Q: The target is a bacterial GYD domain-containing protein: MPIYALLTRLSPATLGEWAKWAGKETAADPKLIAELGEQVAQSLKQQVPEAKWIASYAVLGPYDYLDIFEAPDNETAAKVAAVIRTHGNATTETWPLTPWDRFRDLLRAMGTQSM
The starting design is a 92-residue minibinder: SKAEEYERIYREAEGFSLNFYMRFKNAEKNLEANPSLEVAREIEQMILDALAYVKEVKELLKGGSEEERKWIKHIVKQLKKLLREFREKHLN

Predicted complex (target, then binder):
């Protein structure tokens, strides 16, 4: 199955708005962030069961999360992104991936005609 | 322990409320950009479902701490207010 990287960036403005609405001092509570992640994971399992999760990472950069998953086609990968966008106020980027071994073998095959 | 169970229930509701708030704000933004009675009814149902869940959590937290009970009551009130305001703005 094709492999995808999904990068997610949460909206800070919406987190602050929720905190005020919910009577919280801050949305930066680690336990809250963990529970949000679990809610999104449950939605993905229900709505996009065809997607197979490989790995998830917190990112120390311009993004908040990196998720790596398999999906049968681009439409399924798009559903994953839609769930994340609609179940969190987030922007996402989805990058198709080719494993290095596969890409290396592709390059080697391209060069054999020159040899 | 019972205290750990109440805290788990409380934390789950907290995460749900954040997830709900994000979904609602996104849905309302899209509705305002492209008005539709059908979509407005769907968003109304999303609020109603959230309210039903939070009311059930309120029952489960009756044995919880004062902070937990006070917070969940606040969320019930906020959802009721949100529902009223949404109906007035989009469904009146």
């Amino acid at each position: 199955m094709p492999i995808y990287a999904l990068l997610t960036r949460l909206s800070p403005a919406t987190l602050g708005e929720w905190a005020k609405w919910a009577g919280k001092e801050t949305a930066a509570d680690p336990k809250l962030i963990a529970e949000l992640g679990e809610q999104v994971a449950q939605s993905l399992k229900q709505q996009v069961p065809e997607a197979k999760w490989i790995a998830s990472y917190a990112v120390l950069g311009p993004y908040d999360y990196l998720d790596i998953f398999e999906a049968p086609d681009n439409e399924t990968a798009a559903k994953v992104a839609a769930v994340i966008r609609t179940h969190g106020n987030a922007t996402t980027e989805t990058w198709p991936l080719t494993p290095w071994d596969r890409f290396r073998d592709l390059l080697r095959a391209m060069g054999t005609q020159s040899m | 322990s019972k205290a750990e169970e109440y805290e788990r229930i409380y934390r789950e509701a907290e995460g749900f409320s954040l997830n709900f708030y994000m979904r609602f704000k996104n849905a309302e933004k899209n509705l305002e950009a492209n008005p539709s009675l059908e979509v407005a009814r769907e968003i109304e149902q999303m609020i109603l479902d959230a309210l039903a869940y939070v009311k059930e959590v309120k029952e489960l937290l009756k044995g919880g701490s004062e902070e937990e009970r006070k917070w969940i009551k606040h969320i019930v009130k906020q959802l009721k207010k949100l529902l009223r305001e949404f109906r007035e703005k989009h469904l009146n």
How does it sit?

A: All structures here are models, so every binding effect is a prediction. The binder's helix 1 lays L18, Y21 and M22 against target residues including L15, W18 and L36, with salt bridges alongside. Helix 3 covers the target's W21 and A22.

Q: Do R to M at position 11 and Y to F at position 21, both in binder helix 1, weaken binding?

A: No, predicted binding is equivalent, so the start remains the reference. M11 trades a salt bridge with target D29 for packing on K31. F21 keeps the tyrosine's contacts, suggesting the hydroxyl is dispensable.

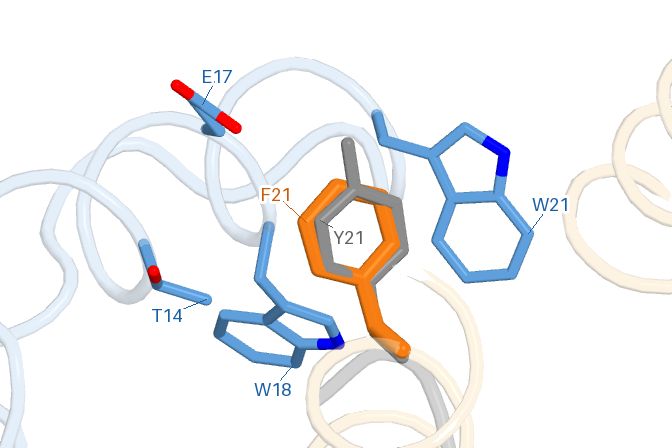
Y to F at position 21 beside target W18 and W21, with old side chains gray, new ones orange and target residues blue. In every panel, a dashed line is a polar contact in that particular model; a bond that most other predictions lack is treated as absent in the text.

Q: Does binding survive L to F at position 18 and Y to D at position 21 intact?

A: No, it is predicted to weaken, with no reliable pose. Both original residues touch target W18; added bulk or a charge against that ring may be responsible.

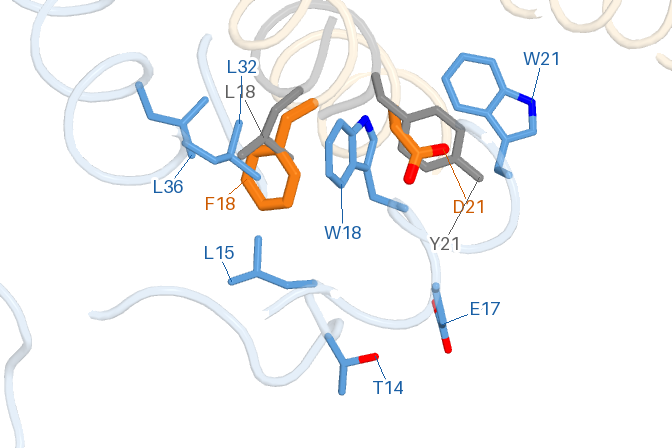
The replacements at 18 and 21 near target W18 and W21.

Q: Would M to P at position 22 make the binder better?

A: Probably not; it looks unchanged. Methionine reaches target L15, L36, G88 and N89, proline only T14 and G88. The contacts don't explain this tolerance.

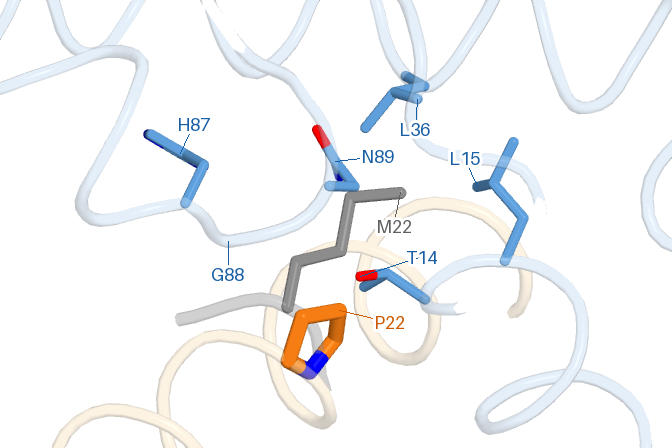
M to P at position 22 near target T14 and G88.

Q: Are F to H at position 16 and L to A at position 18 bad news?

A: No, good news for predicted binding, and this becomes the reference. Where F16 grazes target Q39, H16 packs and hydrogen-bonds, suiting that polar amide. A18 gives up three target leucines, keeping only W18. Neither replacement is isolated.

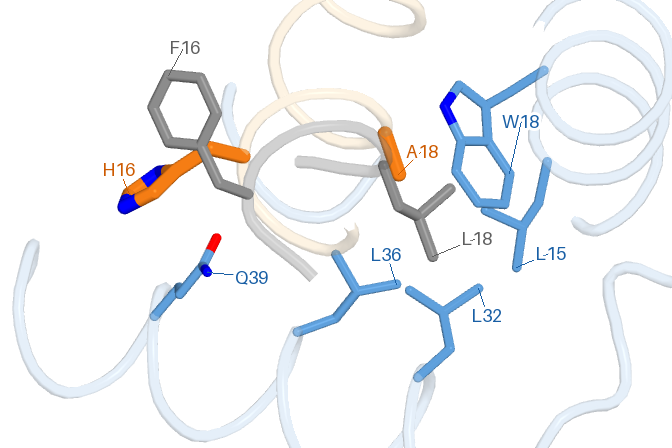
The replacements at 16 and 18 near target Q39 and W18.

Q: Do E to K at position 12, E to N at position 14 and M to W at position 22 weaken binding?

A: Yes, in the model. K12 keeps the backbone hydrogen bond to target Q39, but N14 reduces a salt bridge with K24 to a hydrogen bond, and W22 loses L15 and G88. Either loss could matter.

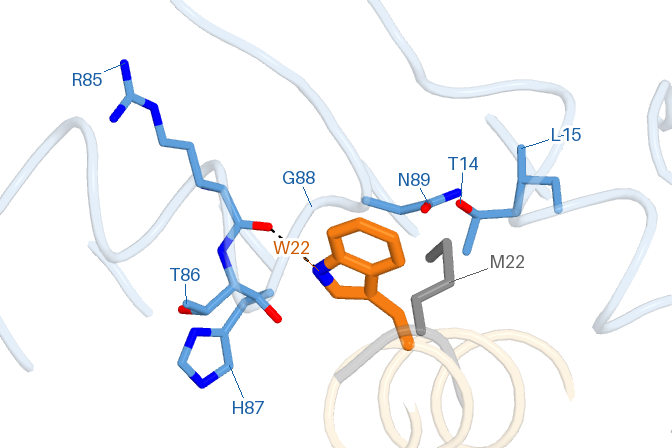
M to W at position 22 near target T14 and N89.

Q: Does binding survive M to F at position 22 and, in helix 3, L to I at position 79?

A: Yes, it is predicted intact; the reference stays. F22 exchanges target G88 for W18 and L36, while I79 packs on W21 as leucine does.

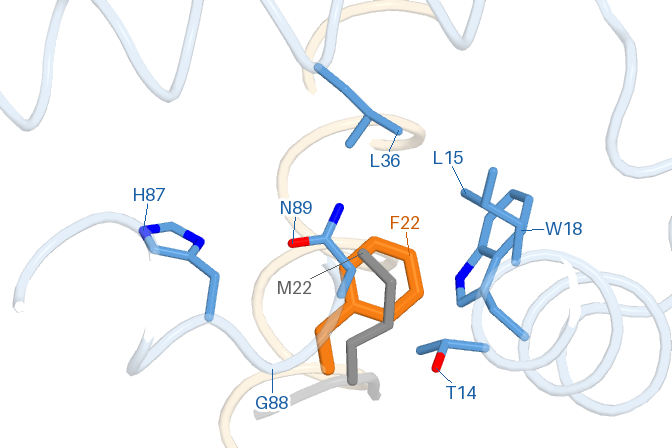
M to F at position 22 near target W18 and L36.

Q: Would R to Y at position 11 and H to R at position 16 improve the binder?

A: Probably not; it looks worse. Y11 keeps packing on target K31 but loses the D29 salt bridge. R16 forfeits histidine's hydrogen bonds to Q39, a plausible cost.

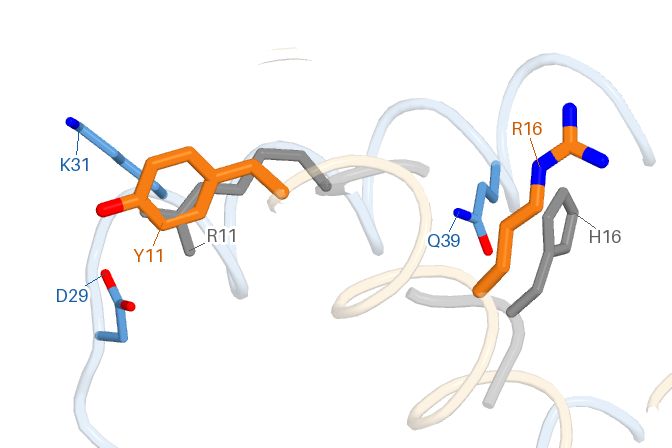
The replacements at 11 and 16 near target D29, K31 and Q39.

Q: Are E to R at position 14, Y to R at position 21 and Q to I at position 78 bad news?

A: Yes, predicted binding is far worse, with no dependable pose. They remove a salt bridge to target K24, a ring against W18 and W21, and a hydrogen bond to W21's backbone. Blame cannot be apportioned.

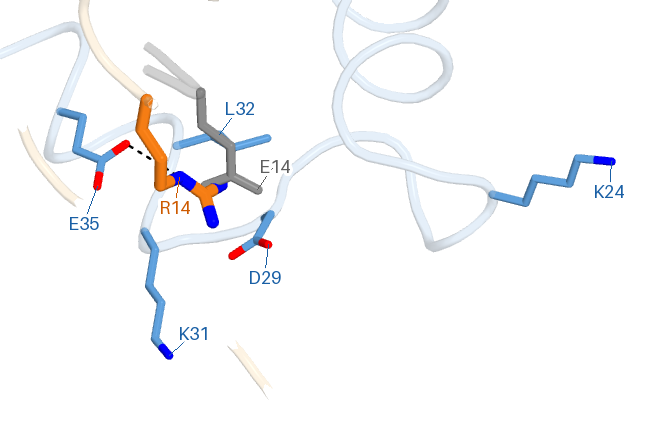
E to R at position 14 near target K24 and D29.

Q: Do S to F at position 17 and Y to T at position 21 weaken binding?

A: Yes, greatly, as modelled. F17 replaces a hydrogen bond to target W18 with packing. T21 keeps W18 but loses E17 and W21, perhaps because threonine cannot span a ring's surface.

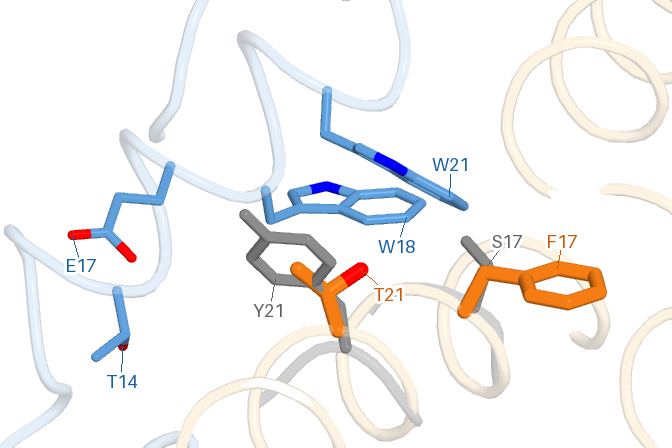
The replacements at 17 and 21 near target W18 and W21.

Q: Does binding survive R to Y at position 11, N to L at position 19 and M to F at position 22?

A: Yes, and the prediction improves, giving a new reference. Y11 hydrogen-bonds to target D29 instead of forming a salt bridge, and F22 exchanges G88 for H87. L19 trades a hydrogen bond to Q39 for packing on L36, Q39, V40 and H87. Leucine suits that partly greasy patch, though its contribution isn't isolated.

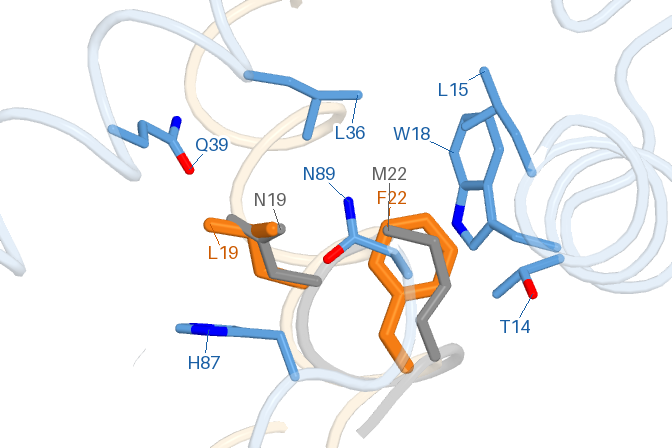
The replacements at 19 and 22 near target L15, L36 and H87.

Q: Would F to M at position 22 and I to E at position 75 help?

A: Probably not; it looks far worse, and the pose is uncertain. Earlier references carry M22, so suspicion falls on placing a charge where I75 packs against target A22.

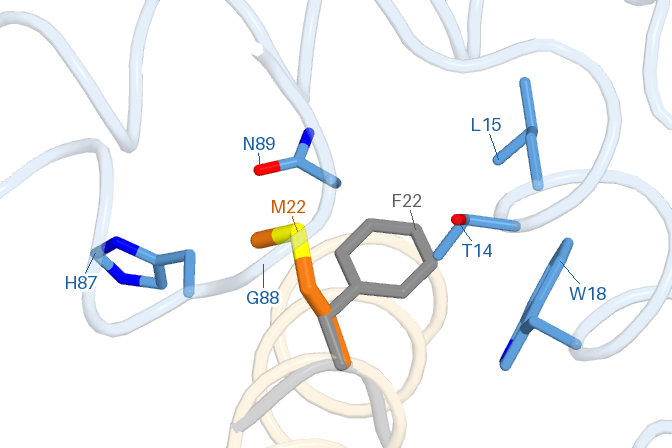
F to M at position 22, overlaid on the reference pose near target T14 and L15.

Q: Are A to L at position 18 and R to K at position 23 bad news?

A: Yes, for predicted binding. L18 adds target L15 and L36 to alanine's W18 contact, while K23 loses H87 and only brushes T86. Binder H16 also loses a hydrogen bond to Q39, so the larger residue may disturb the helix's seating.

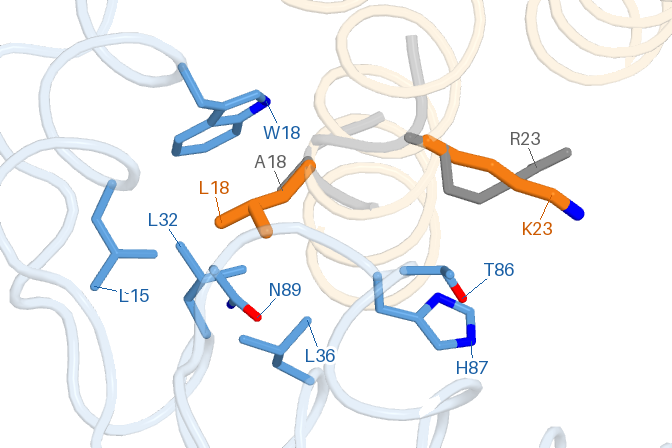
The replacements at 18 and 23 near target L36 and H87.

Q: Does I to V at position 75 weaken binding?

A: No, it is computed as equivalent, and the reference stands. Valine nearly loses isoleucine's contact with target A22, suggesting close packing there is optional.

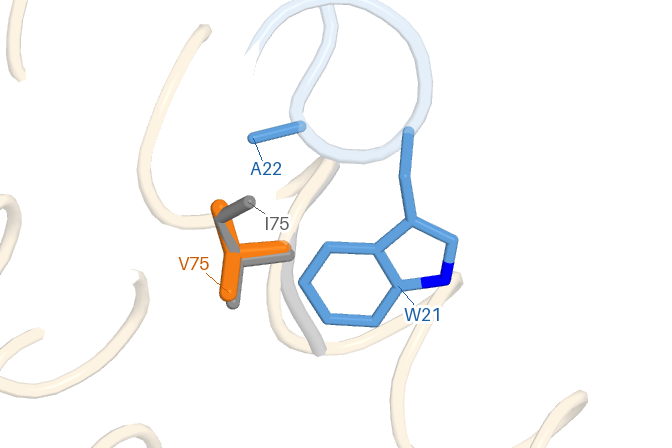
I to V at position 75 beside target W21 and A22.

Q: Does binding survive G to S at position 15, R to Y at position 23 and L to N at position 82?

A: No, it is predicted to weaken sharply. S15 presses on target E35 and L36, which glycine only skims, and hydrogen-bonds to Q39. Y23 trades H87 packing for T86 and a backbone bond with H87; N82 turns a light touch on W21 into a hydrogen bond. But binder Y11 and H16 lose hydrogen bonds and L19 loses V40, perhaps because serine crowds the interface.

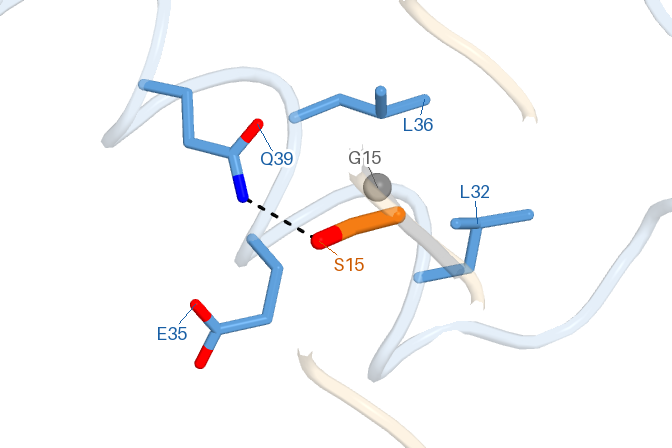
G to S at position 15 near target E35, L36 and Q39.

Q: Would W to M at position 71, in helix 3, make the binder better?

A: Probably, yes, and it becomes the reference. Tryptophan bonds to target A22's backbone and packs on K24; methionine hardly touches either. Binder E7, Y11 and E14 gain contacts with K31, L32 and W18, while Y10, S17 and L19 lose some. Removing bulk may let helix 1 settle differently.

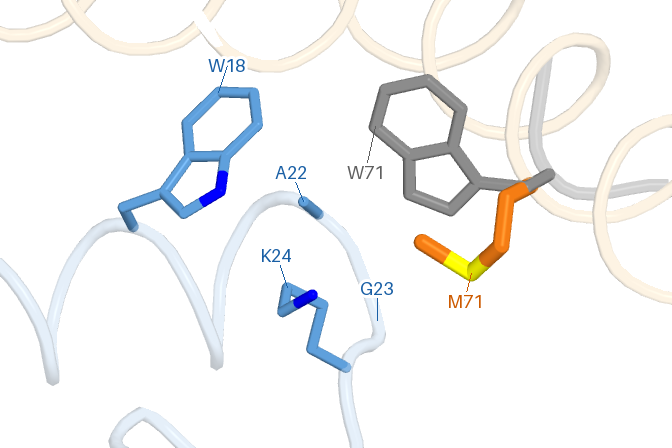
W to M at position 71 near target A22, G23 and K24.

Q: Are L to A at position 19 and L to V at position 79 bad news?

A: Yes, predicted binding falls steeply. V79 still packs on target W21, but A19 touches Q39 instead of L36, V40 and H87. Vacating that patch is the likelier cause.

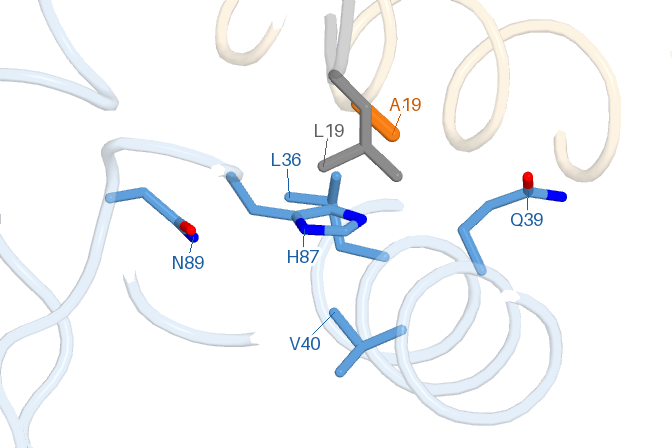
L to A at position 19 near target L36, V40 and H87.

Q: Do E to A at position 7, E to R at position 14 and M to E at position 71 weaken binding?

A: Yes, greatly, in the model. A7 loses the salt bridge to target K31. R14 pairs with D29 but loses W18 and puts like charge beside K24, formerly its partner. E71's new salt bridge to K24 apparently cannot compensate.

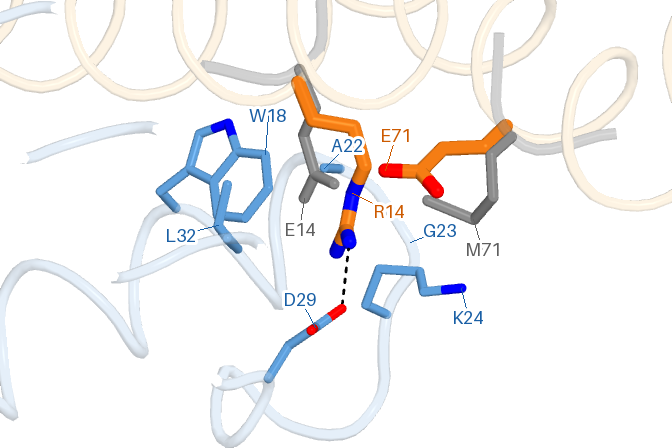
The replacements at 14 and 71 near target K24 and D29.

Q: Which design is best overall?

A: The round 15 design, carrying Y11, H16, A18, L19, F22 and M71, is predicted to bind far better than the start, with a confident interface.
Its sequence is: SKAEEYERIYYEAEGHSALFYFRFKNAEKNLEANPSLEVAREIEQMILDALAYVKEVKELLKGGSEEERKMIKHIVKQLKKLLREFREKHLN

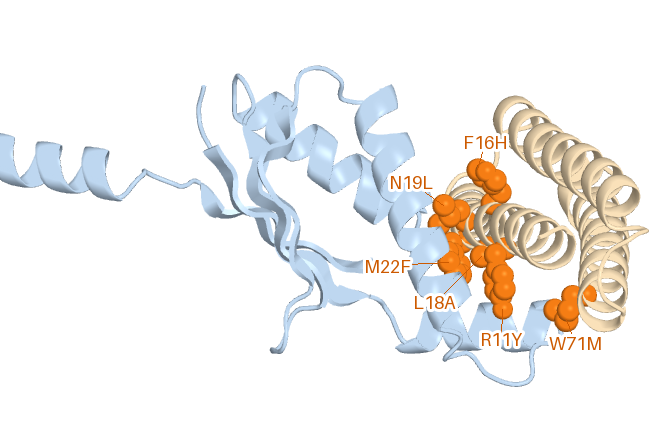
The final complex, target pale blue and binder pale orange, with side chains changed from the start as orange spheres.

Q: What does this target want?

A: The predictions favor an aromatic ring at binder position 21 against target W18 and W21, leucine at 19 against L36 and V40, and histidine at 16 bonding to Q39. Glutamates at 7 and 14 complement K31 and K24, with Y11 reaching D29. Small residues appear to suit 15 and 18, and methionine outdoes tryptophan at 71. Position 22 is fairly tolerant, while 75 and 79 accept similar aliphatic residues.

They disfavor reversing the charge at 14, losing the ring at 21, shrinking 19 and charging 75, though each of those warnings rests on combined replacements.